# A helical minibinder against a Thermaceae NYN domain-containing protein

The starting design is a 72-residue minibinder that rests its first and third helices on a largely helical surface of an NYN domain-containing protein from Thermaceae. None of these binders was made or assayed; both the structures and the effects on binding are computed.

Target sequence: MERVAIFIDGSNLYKGLVQHLGSDYRLNFVEFITLLTAGRKLLRAYYYNAPLPPEDPAAKAHQSFLNYLKRVPYVTVRLGRLERRADGFVEKGVDIQIAVDMLRLAFVNAYDIAVLVSGDGDFAEVVRVVQDLGKQVENTTFHALSSHRLAQQADHFYPLDDFPWERLRAQVSPASPEEEA

Starting binder: GIELTDAEKRRLYNFARPVAAVFIHLRGADPDLLDDVADETFNQVDQGFKDGRVRNAADEIIAIISNILSQT

Helix 1 supplies most of the contact. Its Arg11 and Phe15 lie against target Phe107, Pro18 meets target Val129, and Val22 meets target Glu125 and Val126. Further along, Phe23 and Leu26 cover target Ile96, while His25 hydrogen-bonds to target Asp122. From helix 3, Ala58 reaches target Phe107, and Ile62 lies across target Val100 and Arg104.

## The ends of helix 1 and the adjoining helix 3

The first candidate combines Arg11→Ser, Leu26→Ala and Ala58→Val, and it is a far poorer predicted binder than the start. It cannot be placed reliably on the target, so only the old contacts offer clues. Serine probably cannot reach the backbone of target Phe107, where arginine made a hydrogen bond, and alanine offers target Ile96 and Asp122 much less surface than leucine. The start remains the baseline, the design to which replacements are applied.

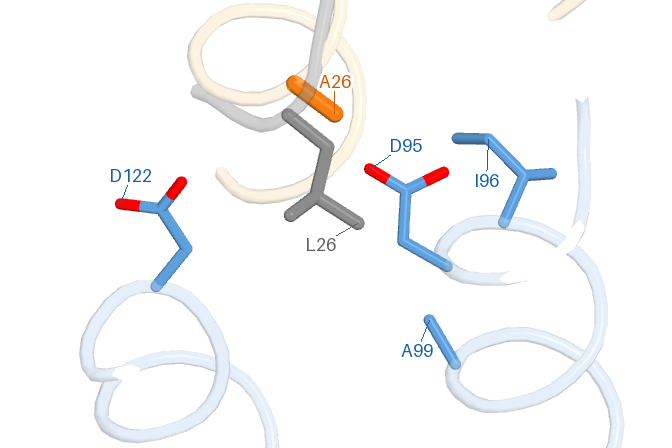
Leu26→Ala is overlaid on the starting pose near target Asp95, Ile96, Ala99 and Asp122, with the old side chain gray, the new one orange and target residues blue. Each close-up shows one of several predicted models, with close polar atoms joined by dashes; the text follows the consensus of the predictions, so the two can differ.

With Phe15→Met, Leu26→Asn and Ile62→Ser, predicted binding is much weaker, and no dependable complex emerges. All three original side chains are hydrophobic and meet the target, Phe15 at target Leu103, Phe107 and Leu133. Losing that ring while making two other contacts polar plausibly removes too much packing.

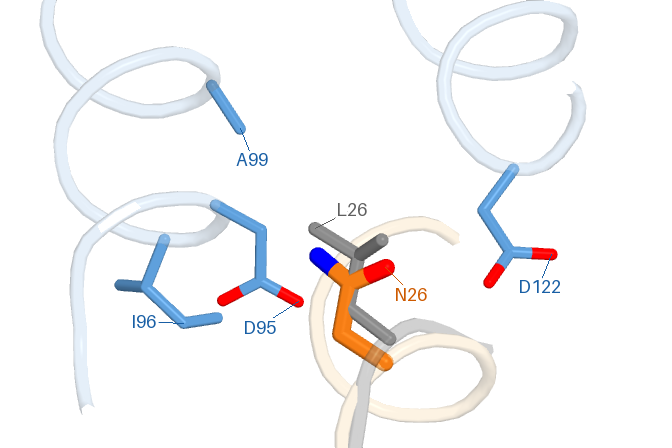
Leu26→Asn is overlaid on the starting pose beside target Ile96 and Asp122.

Arg27→Glu, alone on helix 1, gives a better predicted binder. Arginine only grazed target Ile96, whereas glutamate settles against it, presumably through the nonpolar stem of its side chain. That closer fit may contribute, though it is a thin explanation. Glu27 joins the baseline.

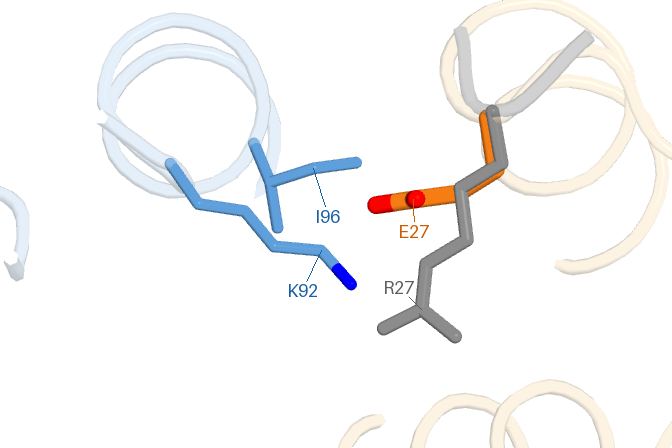
Arg27→Glu is shown with target Lys92 and Ile96.

Arg11→Thr, Ala58→Tyr and Asp59→Met together are expected to hurt badly. The binder's placement becomes uncertain. In the baseline, Ala58 sits against target Arg104 and Phe107, where tyrosine may not fit, and its helix 3 neighbor Asp59 only brushes that arginine. Losing the hydrogen bond from binder Arg11 could also matter.

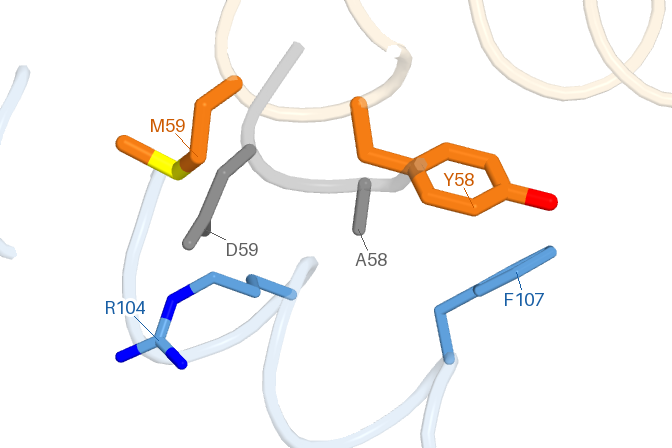
Ala58→Tyr and Asp59→Met appear beside target Arg104 and Phe107.

## The middle of the interface

A candidate carrying Val22→Ile, Glu60→Leu and Ile62→Asn is predicted to bind far better. On helix 1, isoleucine keeps valine's contacts with target Glu125 and Val126 and extends to Val129. On helix 3, Glu60 had no consistent partner, but leucine lays a hydrophobic surface against target Phe107. Asn62 trades packing against target Val100 and Arg104 for a hydrogen bond to that arginine.

The binder also shifts. Its Phe23 gains target Ala99 and Leu103, and its Phe15 exchanges target Leu103 for Val129. Binder Arg11 stops packing against target Phe107, and binder Pro18 leaves target Val129. The gain may come from this reseating as a whole and cannot be assigned to one replacement. All three enter the baseline.

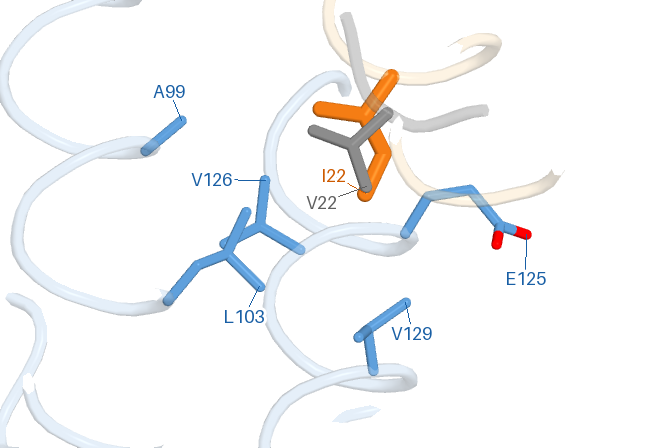
Val22→Ile is shown among target Leu103, Glu125, Val126 and Val129.

Ile22→Arg, Ala58→Ile and Ile65→Asn make a candidate that is far inferior by the score. It has no trustworthy pose, but the baseline suggests why. Arginine brings a long, charged side chain to target Val126 and Val129, while asparagine puts an amide where Ile65 of helix 3 covered target Val100. Both could be costly to bury.

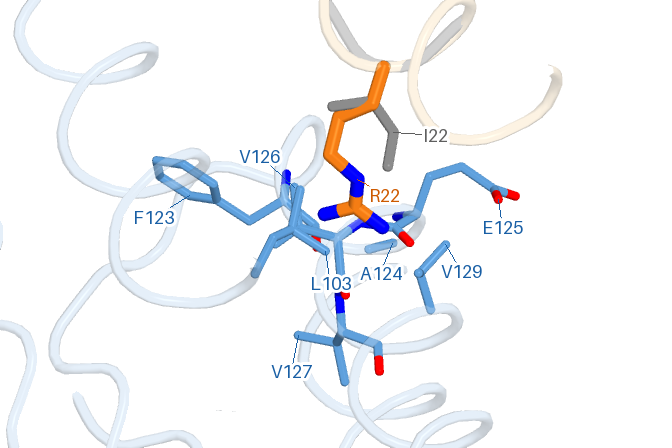
Ile22→Arg is overlaid on the baseline pose near target Glu125, Val126 and Val129.

Predicted binding is also much weaker with Ile22→Asn, Phe23→Tyr and Ile61→Asp, and the arrangement of the complex is unresolved. Each replacement adds polarity at a packing position. Phe23 occupies a patch formed by target Ile96, Ala99, Val100 and Leu103, whose side chains offer a hydroxyl no partner. Ile61 on helix 3 lies against target Arg104 and Phe107; aspartate might suit the arginine but would probably cover the ring poorly.

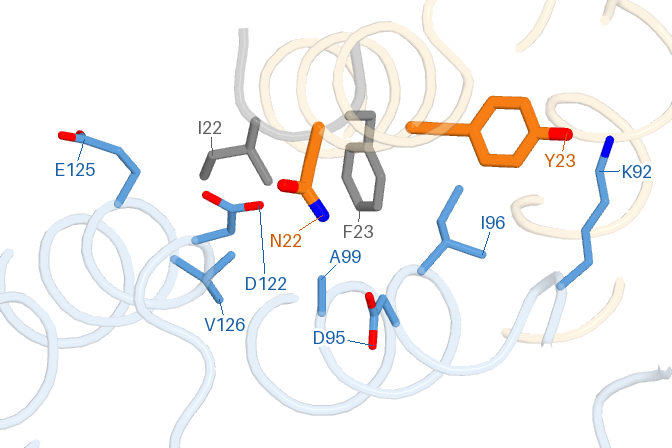
Phe23→Tyr and Ile22→Asn are drawn with target Ile96, Ala99, Glu125 and Val126.

## Around target Phe107

Ala57→Ile, Ala58→Met and Ile65→Val, all on helix 3, yield a much poorer predicted binder with no well-defined position. In the baseline, Ala57 contacts target Phe107 and Ala58 skims target Val108. Enlarging both may crowd that spot, while shortening Ile65 may loosen its contact with target Val100. These effects cannot be separated here.

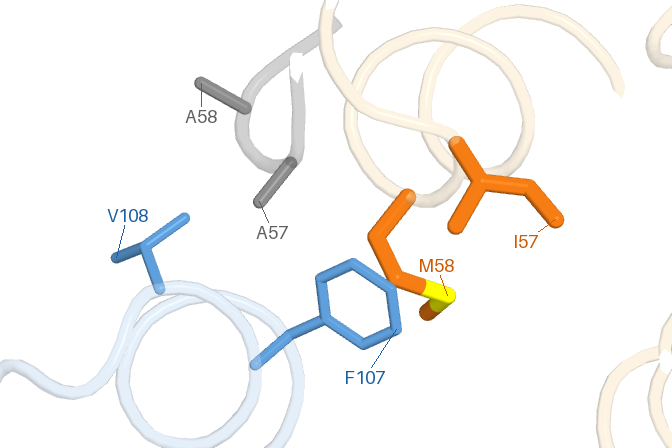
Ala58→Met and Ala57→Ile are overlaid on the baseline pose beside target Phe107 and Val108.

Phe15→Met, now on its own, is predicted to bind far worse. From helix 1, methionine reaches the same target residues as the ring did: Phe107, Val129 and Leu133. Elsewhere, binder Ile61 gains target Leu103 and binder Ile65 loses target Val100. These contacts hardly explain so large a drop. A broad, rigid ring may simply fill the site better than a flexible chain with the same neighbors.

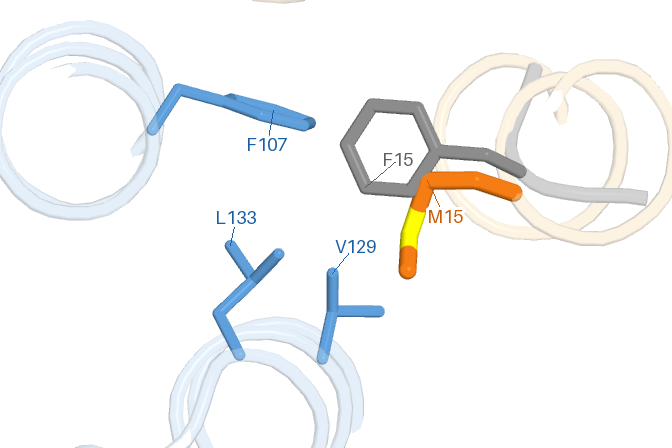
Phe15→Met is shown against target Phe107, Val129 and Leu133.

Ala57→Ser leaves predicted binding essentially unchanged. Serine rests against target Phe107 as alanine did, which suggests that this helix 3 position accepts a hydroxyl on a small side chain. The baseline keeps alanine.

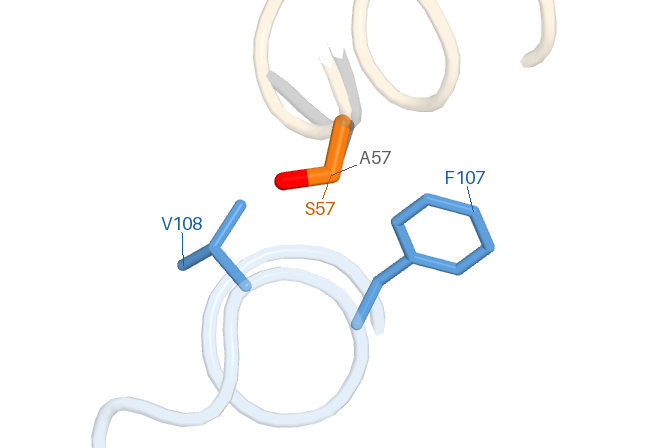
Ala57→Ser appears next to target Phe107 and Val108.

Leu60→Met is expected to hurt severely. Although both residues are hydrophobic, this one change on helix 3 leaves the binder without a reliable placement. Leucine's branched end may fit target Phe107 in a way that methionine cannot. Earlier designs managed with glutamate here, so the preference probably belongs to the shifted pose.

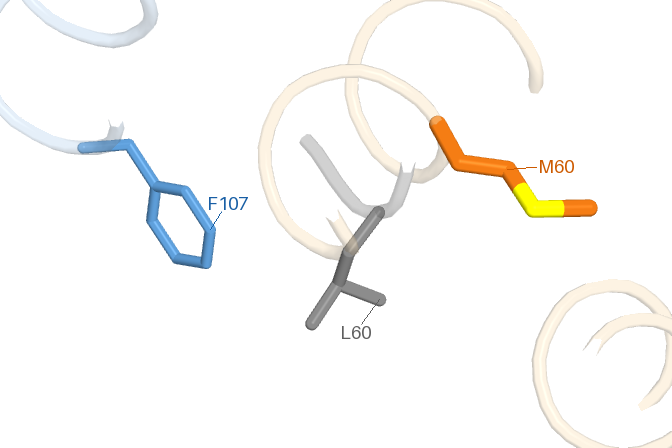
Leu60→Met is overlaid on the baseline pose beside target Phe107.

The combination of Ala58→Ile, Ile61→Met and Leu69→Thr is far inferior by the score, and its contacts cannot be read with confidence. Methionine may disturb the fit of Ile61 against target Arg104 and Phe107. The other two helix 3 positions make only glancing contact, Ala58 with target Val108 and Leu69 with target Ile96 and Val100, but either could share the blame.

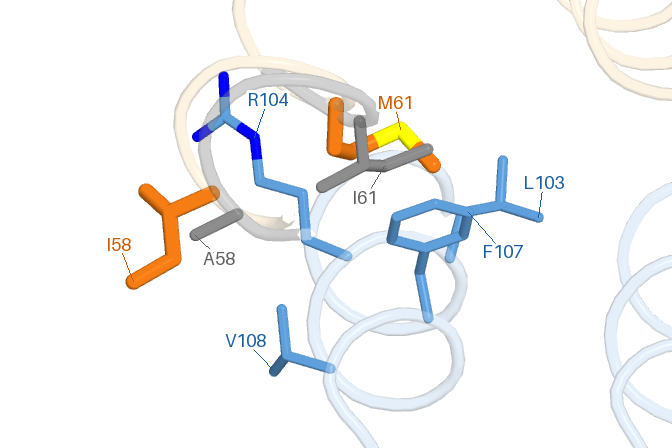
Ile61→Met and Ala58→Ile are drawn with target Leu103, Arg104, Phe107 and Val108.

## Around target Ile96

Glu27→Arg restores the original helix 1 residue and is predicted to bind about as well as the baseline. In the current pose, glutamate forms a salt bridge with Lys92 on a target loop. Arginine gives that up but now packs against target Ile96, which it once only grazed. Both comparisons at this position would make sense if that packing mattered more than charge. Glu27 stays.

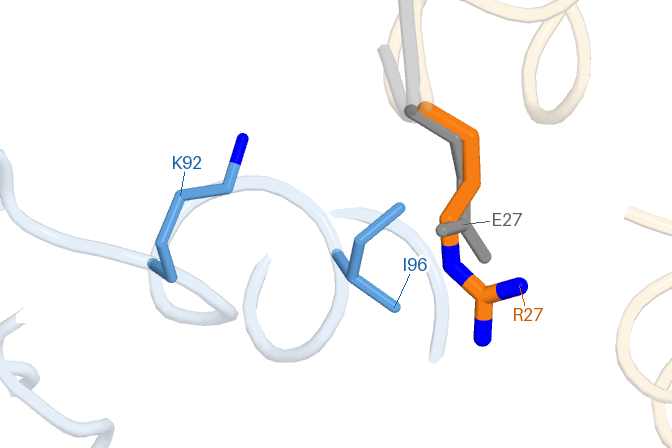
Glu27→Arg is shown with target Lys92 and Ile96.

Val19→Phe, Phe23→Tyr and Ala57→Glu produce much weaker predicted binding, without a convincing pose. Val19 on helix 1 lightly touches target Leu103 and Val129, which need not mean there is room for a ring. Tyrosine again brings a hydroxyl to the nonpolar patch, and glutamate adds bulk and charge beside target Phe107. Any of these could be responsible.

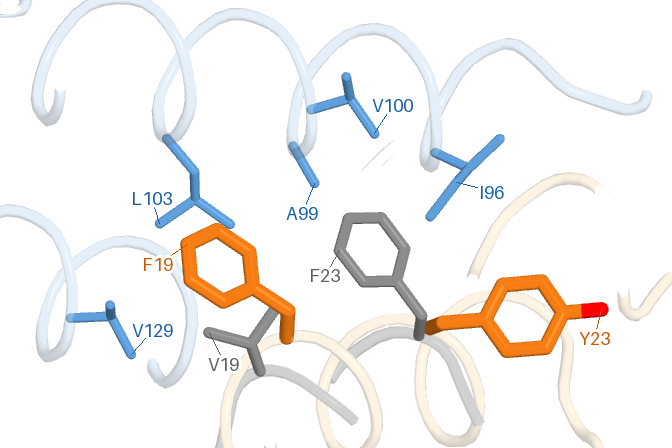
Phe23→Tyr and Val19→Phe appear among target Ile96, Ala99, Val100, Leu103 and Val129.

Phe23→Trp alone makes a far poorer predicted binder, and its position on the target is uncertain. Phenylalanine reaches from helix 1 to target Ile96, Ala99, Val100 and Leu103. The larger indole probably overfills this site, so being aromatic does not appear to be enough.

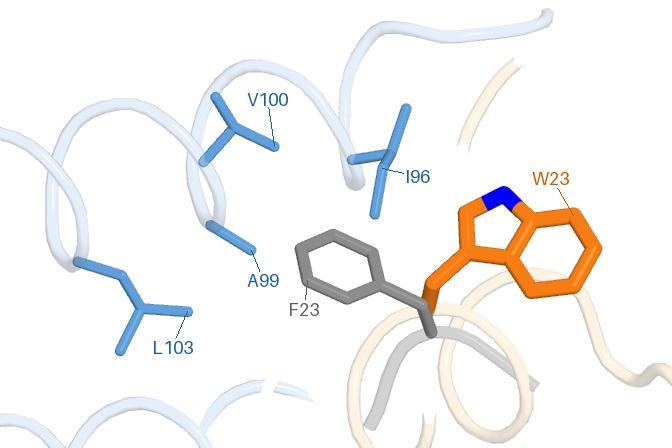
Phe23→Trp is shown with target Ile96, Ala99, Val100 and Leu103.

## The interface as a whole

The best design carries Val22→Ile, Arg27→Glu, Glu60→Leu and Ile62→Asn, and it is predicted to bind far better than the start.

Its sequence: GIELTDAEKRRLYNFARPVAAIFIHLEGADPDLLDDVADETFNQVDQGFKDGRVRNAADLINAIISNILSQT

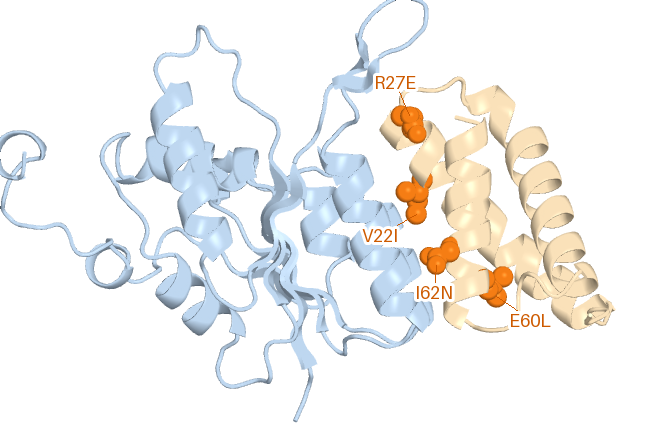
The whole final complex shows the target in pale blue and the binder in pale orange, with side chains that differ from the start as orange spheres.

The predictions favor a closely fitted hydrophobic face on the binder: Phe15 against target Phe107, Val129 and Leu133, Phe23 in the patch spanning target Ile96 to Leu103, and Leu60 against target Phe107. Single replacements support each of these. Branched hydrophobic residues also appear favored at binder positions 22, 26, 61 and 65, though that evidence comes from combined changes.

Around this core, the model has binder His25 and Asn62 hydrogen-bonding to target Asp122 and Arg104 respectively, although neither contribution is isolated. Binder position 27 accepts glutamate or arginine in the final pose, and position 57 accepts alanine or serine. Alanine is the cautious choice at 58, since every candidate that enlarged it fared far worse, always alongside other replacements. The predictions argue against adding charge or polarity to the core, putting tryptophan at 23, or using methionine as a stand-in for Phe15 or Leu60.